# Fitting a minibinder to a glutaredoxin-like protein

The surface covered by the binder lay on a glutaredoxin-like protein from Strongyloidea and had two neighbouring parts. One was a helix carrying a leucine and a tyrosine, and the other was a basic patch where a loop ran into a second helix. All structures and effects on binding described here were predicted by computer, not measured.

Target sequence: MLCLSRAQTITSPLLGRFLSSPFLQYSTGSQKVFTLYTTENCGLCAYFKNRLDAYRSTKKPDWSYVEKDLKTSPKEIFEKYKHDVPVLLYEDKLLLKHKFSGNRLEDRLLDIFPK

Starting minibinder, 64 residues: MSEEEFVRLMWKHHPYFDYESEEEIRRALAAGERGRIRAELEEIYRYANPEEKPDFRRLIEALA

Predicted starting complex, target first:
């Protein structure tokens, strides 16, 4: 018997990726979510993100991140970080800016989150 | 390219690197880190904007 896990949602018109679930099935764990602010046409941002993603793929940390465009962010956020892009934040705490370093990130996280 | 020109061009793009001054770049060159710097520049080149690529290309070639 063929068992098909099927989405109940109606998806995009192309091929109708009907295989994806309409339900909010994402984990409800207490995972930390960092914010990476970037801008368009930013080679430094692309370089940073590549190293960040490689770090996550290798170390598989228990945190994740979302990317946000700084230029469409609230004025207060834009003015605060306009010279720091790319910048990785947790809530209002700066983790890294400009160049990604796994070692510097880990040191910073120990400072913020004592074991 | 002269060492002075190299250091200034590296510093123009300092957010790509963990140097805090042109003097720190000079110290890295004097410490024999040319191979490491060249490898890092080659990686950056893959991601740099078209407007930035000529500068990184010149830096890489200067370390050949």
């Amino acid at each position: 018997m063929l068992c098909l896990s099927r989405a109940q949602t109606i998806t995009s018109p192309l091929l109708g990726r009907f295989l994806s679930s309409p339900f909010l099935q994402y984990s409800t764990g207490s995972q930390k979510v960092f914010t990476l602010y970037t801008t368009e046409n930013c080679g430094l941002c692309a370089y940073f993100k590549n190293r960040l993603d490689a770090y996550r793929s290798t170390k598989k940390p228990d945190w994740s991140y979302v990317e946000k465009d700084l230029k469409t962010s609230p004025k207060e956020i834009f003015e605060k970080y306009k010279h720091d892009v790319p910048v990785l934040l947790y809530e209002d705490k700066l983790l890294l800016k400009h160049k990604f370093s796994g070692n510097r990130l880990e040191d910073r996280l120990l400072d913020i989150f004592p074991k | 390219m002269s060492e002075e020109e190299f250091v200034r061009l590296m510093w123009k793009h300092h957010p790509y690197f963990d140097y805090e001054s042109e003097e720190e770049i000079r110290r890295a060159l004097a410490a024999g880190e040319r191979g490491r710097i060249r490898a890092e520049l080659e990686e950056i080149y893959r991601y740099a904007n078209p407007e930035e690529k000529p500068d990184f290309r010149r830096l890489i070639e200067a370390l050949a």

At the outset, binder Tyr16 rested against target Gly43, Leu44 and Tyr47 and hydrogen-bonded to the Leu44 backbone. The binder's third helix met the same target helix through Glu43, Ile44 and its own Tyr47, while binder Asp18 and Glu40 paired with target Arg104 and Lys99, respectively. Each design was made from the best sequence so far, called the current lead.

## The binder's helices and adjoining loops

The first design combined Pro15Gly with Ile44Val, and predicted affinity fell sharply. Pro15, in the binder's first helix, had lain against target His98, and Ile44 against target Tyr47. The variant could not be placed reliably on the target. Both substitutions removed nonpolar surface, and glycine may also have loosened the backbone, but their effects were not separated.

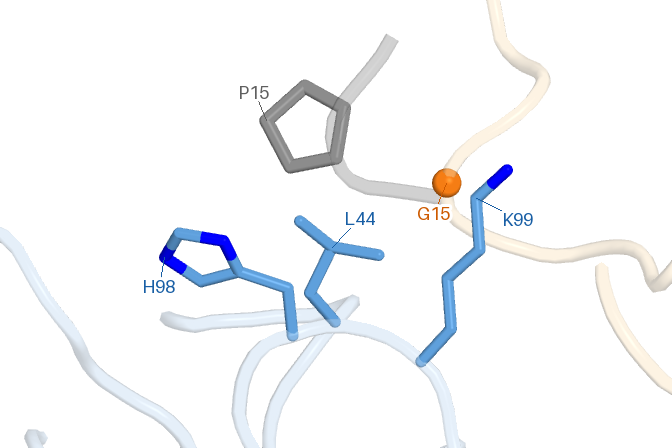
Pro15Gly is shown near target Leu44, His98 and Lys99, with the old side chain in gray, the new residue in orange and target residues in blue. Each close-up shows one of several predicted models, with close polar atoms joined by dashes; the text follows the consensus of the predictions, so the two can differ.

Asp18Leu and Tyr47Phe together were predicted to be beneficial, and this design became the current lead. Loop position 18 exchanged its salt bridge to target Arg104 for packing against Lys99 and Arg104, whose long hydrocarbon stems can accommodate a leucine. Binder Phe47 still covered target Ala46, Tyr47 and Asn50, although it lacked the hydroxyl that had bonded to Asn50. Either substitution, or both, could have supplied the gain.

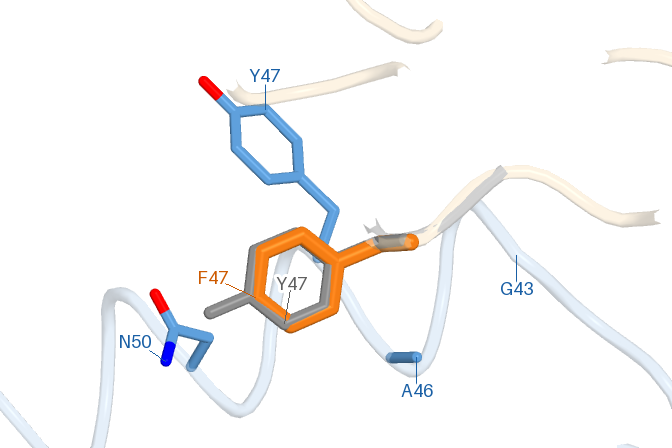
Binder Tyr47Phe is shown with target Gly43, Ala46, Tyr47 and Asn50.

Glu40Pro with Ile44Gly was expected to hurt badly. The salt bridge from position 40 to target Lys99 disappeared, as did the packing of position 44 against target Tyr47. Binder Tyr19 and Glu20 picked up Lys99, but binder Pro15, Leu18 and Asn49 each lost an interaction. Proline and glycine both tend to destabilize helices, so the third helix may have become a poorer support.

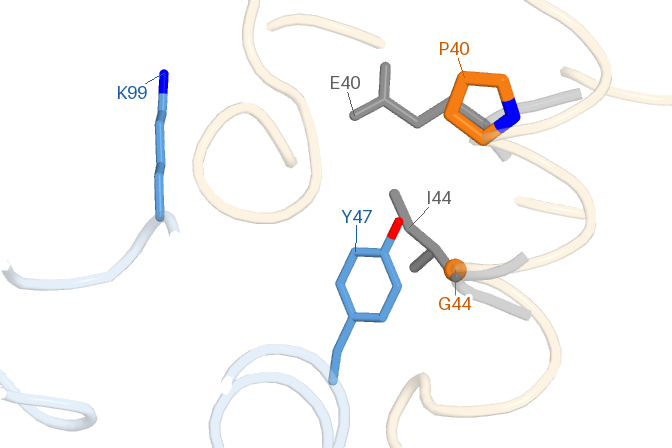
Glu40Pro and Ile44Gly are shown with target Tyr47 and Lys99.

With Ala48Leu, in the loop after the third helix, predicted affinity fell. The alanine had only grazed target Gly43, and the leucine found no lasting partner. Binder Asn49 lost its hydrogen bond to the Gly43 backbone, although Leu18 gained contacts with target Ser101 and Arg104. The extra bulk probably displaced the loop.

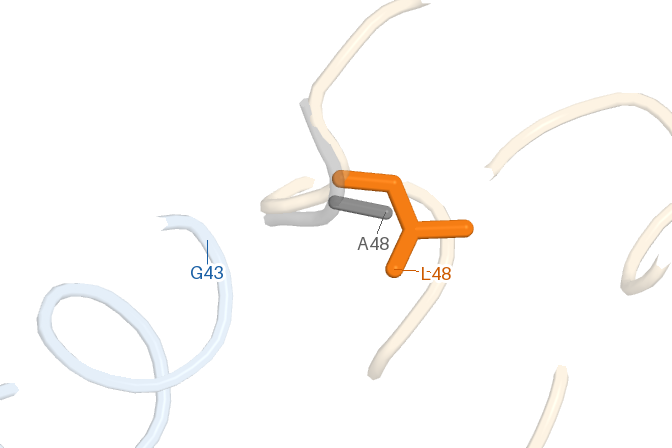
Ala48Leu is shown beside target Gly43.

## Around target Leu44 and Lys99

The pair Tyr16Phe and Asn49Pro was predicted to be strongly deleterious. No dependable bound arrangement emerged. Both original side chains had hydrogen-bonded to target backbone, Tyr16 at Leu44 and Asn49 at Asn41 and Gly43, and neither replacement could do so. Because the proline came with it, the loss of the tyrosine hydroxyl could not be judged alone.

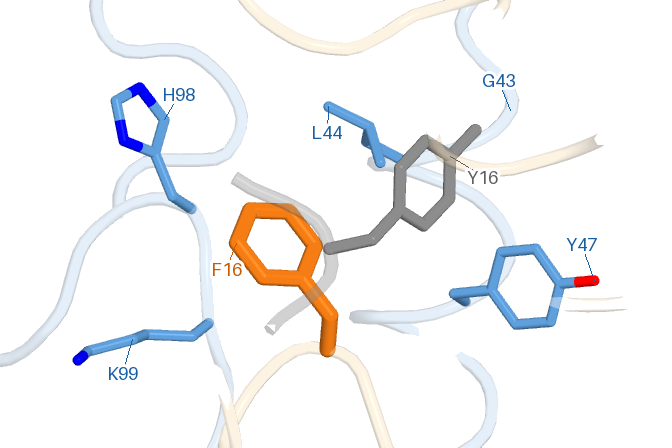
Tyr16Phe is shown among target Gly43, Leu44, Tyr47, His98 and Lys99.

Tyr16Glu with Phe17Leu lowered predicted affinity greatly and left the binder's position uncertain. Loop residue Phe17 had merely brushed target Lys99, whereas Tyr16 had been well seated on the target helix. Putting a charge against that largely nonpolar surface was the likelier cause, though Phe17 may also have mattered.

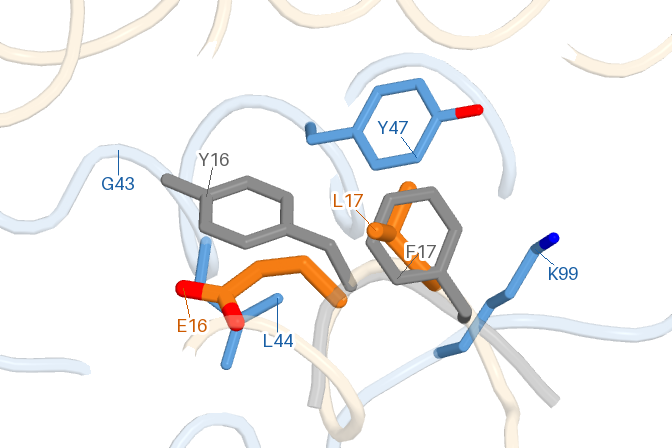
Tyr16Glu and Phe17Leu are overlaid on the earlier design's pose, with target Gly43, Leu44, Tyr47 and Lys99.

When Glu20Asp and Arg27Gln were introduced, predicted affinity rose, and both were carried forward. Glu20 had scarcely reached target Arg104, but the shorter aspartate formed salt bridges with both Lys99 and Arg104. The surrounding binder loop resettled: Tyr19 gained a backbone hydrogen bond to target Lys99, and Leu18 shifted its packing from the two basic residues to Ser101. Binder Pro15 lost contact with target His98. Position 27, in the second helix, had no steady partner on the target before or after, so Asp20 offered the more direct explanation, although it was not tested alone.

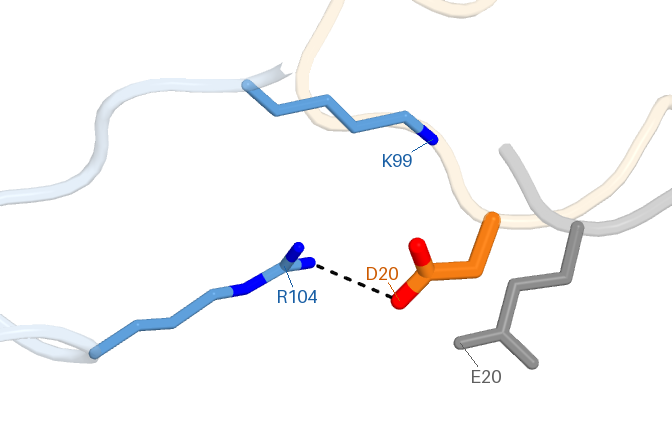
Glu20Asp is shown with target Lys99 and Arg104.

Pro15Asn was expected to help, and it joined the current lead. The proline had by then been resting on target Leu44, and asparagine kept that contact while also reaching His98. Spanning the target's helix and loop plausibly accounted for the gain, perhaps aided by the removal of a proline from the binder's helix.

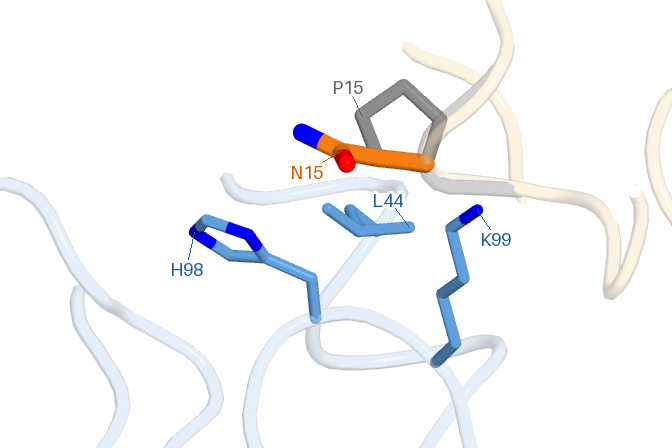
Pro15Asn is shown with target Leu44, His98 and Lys99.

## The aromatic side chains of the first and third helices

Combining His14Trp with the reversion Phe47Tyr reduced predicted affinity. In the first helix, tryptophan lay against target Lys99, which histidine had hardly touched, and binder Tyr47 restored the hydrogen bond to target Asn50. These added contacts did not explain the decline.

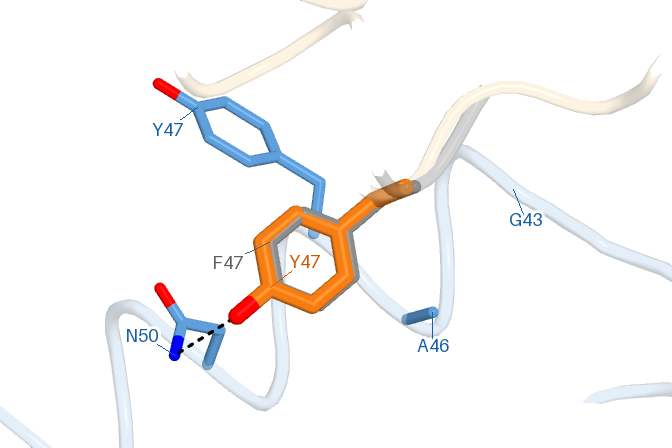
Binder Phe47Tyr is shown with target Gly43, Ala46, Tyr47 and Asn50.

For Tyr16His with Tyr19Phe, the predicted loss of affinity was large, and the complex had no well-defined geometry. Tyr19 had bonded to target Lys99 through its backbone, which phenylalanine could also do. Histidine, being shorter and more polar than tyrosine, probably could not reproduce the fit of position 16 against target Leu44.

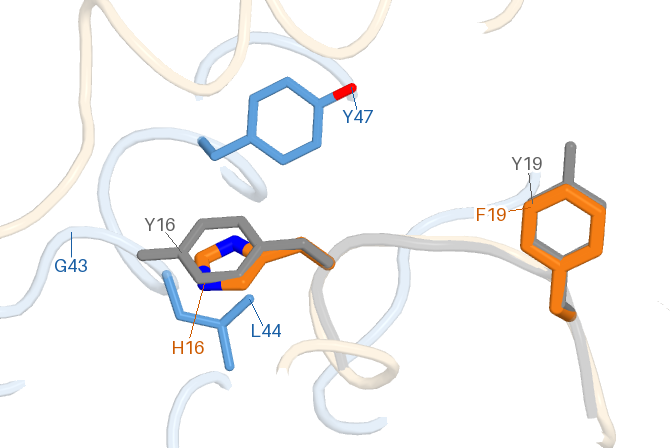
Tyr16His and Tyr19Phe are overlaid on the earlier design's pose, with target Gly43, Leu44 and Tyr47.

Phe47Tyr with Asn49Gln was predicted to be roughly neutral, and the current lead was retained. Binder Tyr47 again bonded to target Asn50, while position 49 traded its hydrogen bond to the target Gly43 backbone for packing against Asn41. The two effects were either small or mutually cancelling.

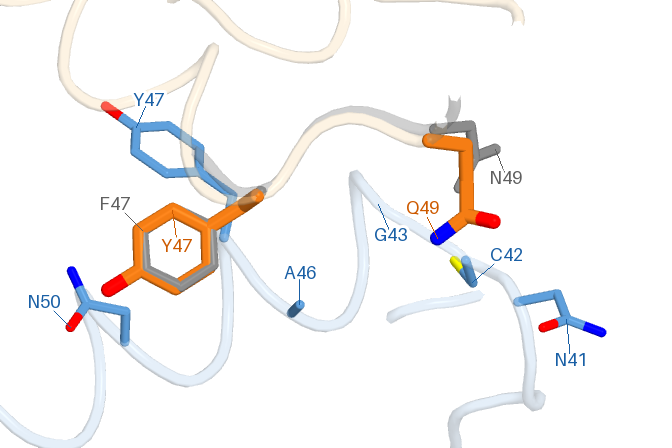
Phe47Tyr and Asn49Gln are shown with target residues including Asn41, Gly43, Tyr47 and Asn50.

His14Trp on its own was expected to hurt. The tryptophan both leaned on target Lys99 and made a backbone hydrogen bond to it, so the contacts again gave no reason for the loss. The result did suggest that tryptophan was enough to explain the earlier decline alongside Phe47Tyr.

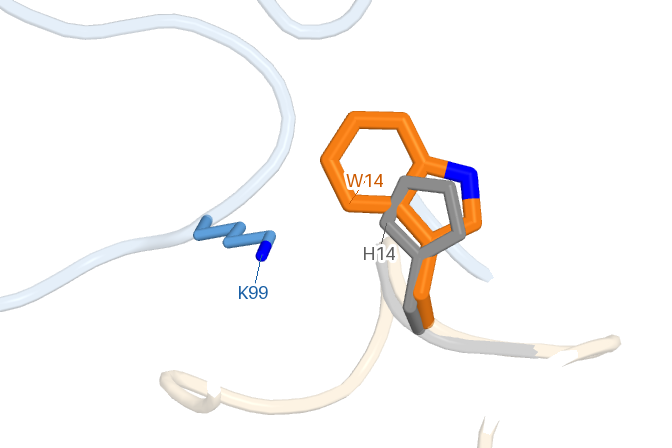
His14Trp is shown beside target Lys99.

The single substitution Tyr16Gln sent predicted affinity steeply down, with no trustworthy placement of the binder. Glutamine can donate a hydrogen bond, but it has no broad ring to lay across target Gly43, Leu44 and Tyr47. A polar group alone was apparently insufficient.

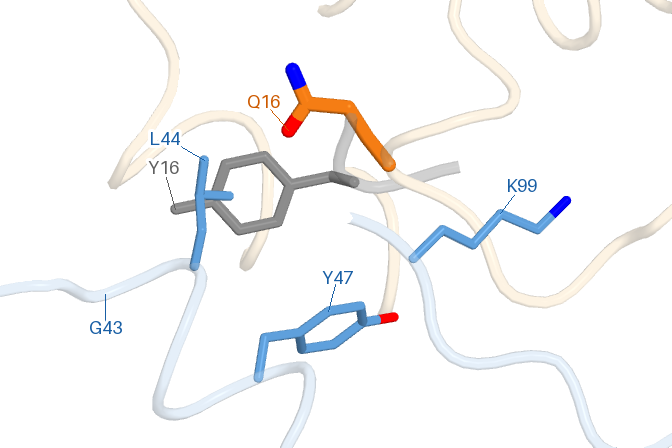
Tyr16Gln is shown with target Gly43, Leu44, Tyr47 and Lys99.

Tyr16Ile was predicted to be severely deleterious, and its binding mode remained unresolved. Isoleucine is hydrophobic, but it is short and branched and has no side-chain donor for the target Leu44 backbone. Taken with the glutamine result, this suggested that the site favored tyrosine's combination of shape, reach and hydrogen bonding.

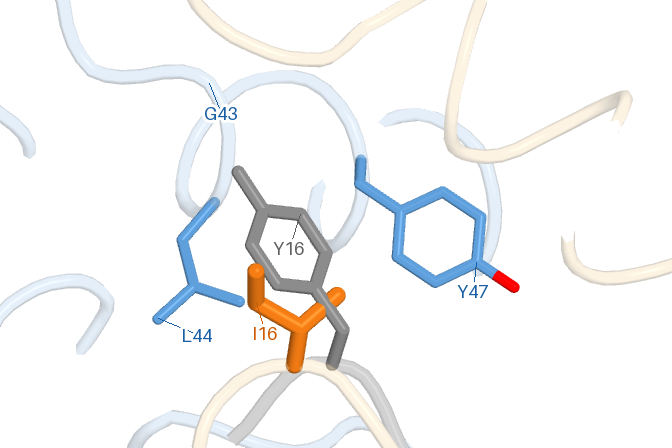
Tyr16Ile is overlaid on the earlier design's pose, with target Gly43, Leu44 and Tyr47.

## The loop facing the basic patch

Leu18Pro brought a fall in predicted affinity. Leucine had nestled against target Ser101 and made a backbone hydrogen bond to Arg104, whereas proline only skimmed Lys99 and Arg104. Its ring restricts the backbone and removes the amide hydrogen, which may have kept the loop from fitting.

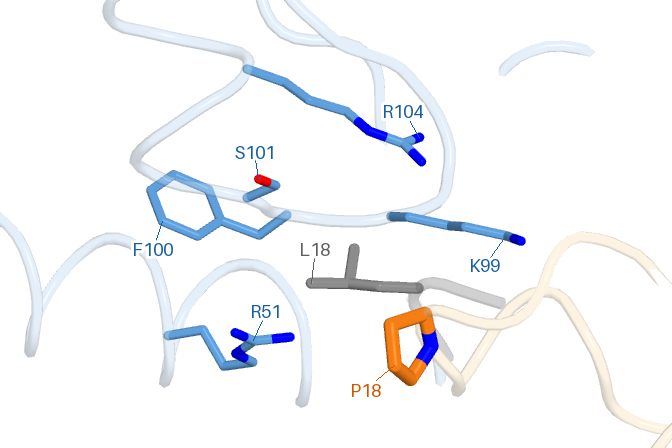
Leu18Pro is shown with target Arg51, Lys99, Phe100, Ser101 and Arg104.

Tyr19Phe alone left predicted affinity about the same and was not adopted. The backbone hydrogen bond to target Lys99 persisted, having no need of the hydroxyl. This pointed to Tyr16His as the damaging member of the earlier pair.

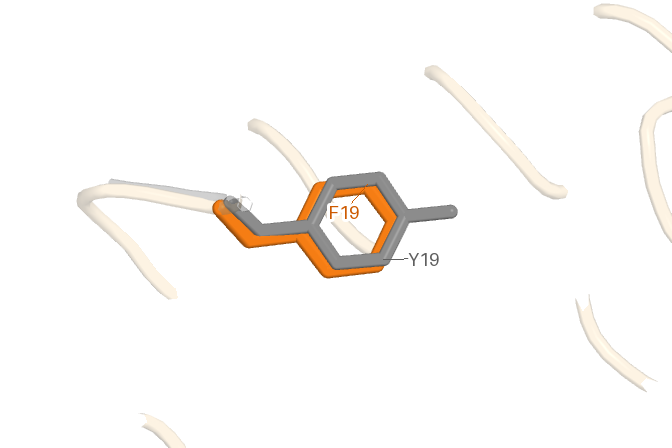
Binder Tyr19Phe is shown in close-up, with no target residue near enough to draw.

Leu18Tyr together with Asp20Ala was expected to hurt greatly. The new tyrosine hydrogen-bonded to the backbone of target Lys99, Phe100 and Ser101 and lay against these residues and Arg104. However, alanine gave up the salt bridges to Lys99 and Arg104, and binder Tyr19 lost its backbone bond. The missing charge pairing may have outweighed the new contacts, or the bulky tyrosine may itself have distorted the loop.

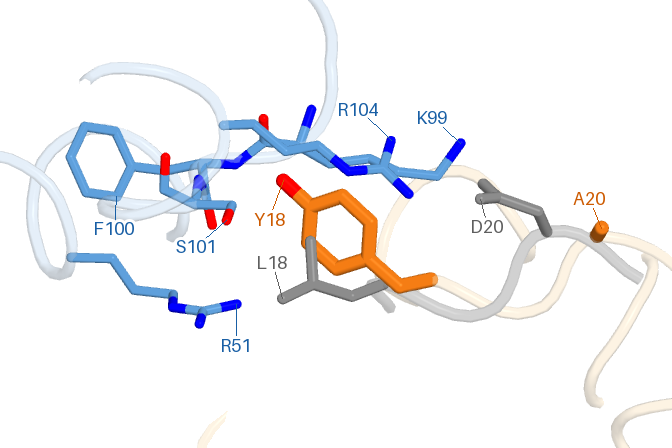
Leu18Tyr and Asp20Ala are shown with target Arg51, Lys99, Phe100, Ser101 and Arg104.

## The contact with target Tyr47

Ile44Ala was predicted to be essentially neutral, so the current lead kept isoleucine. Alanine still reached target Tyr47, suggesting that bulk was unnecessary here. The earlier losses involving valine and glycine therefore more likely arose from their partner substitutions, or from their weaker preference for helices.

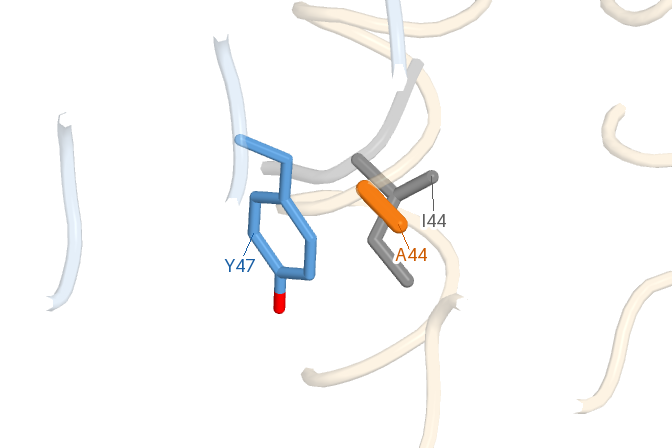
Binder Ile44Ala is shown beside target Tyr47.

## The interface as a whole

The best design overall was the one that added Pro15Asn to Asp18Leu, Glu20Asp, Arg27Gln and Tyr47Phe. Its predicted affinity was far above that of the starting minibinder, and its interface was modelled with confidence.

Final sequence: MSEEEFVRLMWKHHNYFLYDSEEEIRQALAAGERGRIRAELEEIYRFANPEEKPDFRRLIEALA

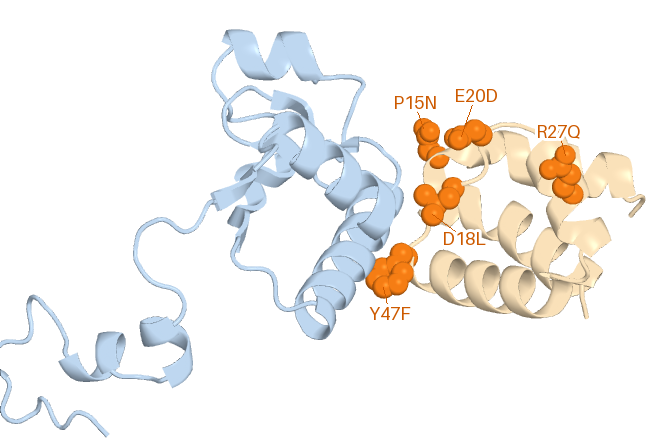
The final complex is shown with the target in pale blue, the binder in pale orange and the side chains that differ from the start as orange spheres.

The predictions favored, above all, tyrosine at binder position 16, lying across target Gly43, Leu44 and Tyr47 and bonding to the Leu44 backbone. Beside it, they preferred asparagine at 15, reaching target Leu44 and His98. At the basic patch, they favored backbone hydrogen bonds from binder residues 17 to 19, with leucine at 18 and a short acidic side chain at 20 to pair with target Lys99 and Arg104. Along the target helix, where binder Glu43 also packed, the requirements appeared looser: isoleucine or alanine at 44, an aromatic ring at 47 and an amide at 49.

The changes to avoid, by the same predictions, were replacement of Tyr16, tryptophan at 14, proline at 18 and leucine at 48. Removing the charge at 20, or introducing glycine or proline in or beside the contacting helices, also looked unfavorable, although that evidence came only from paired substitutions.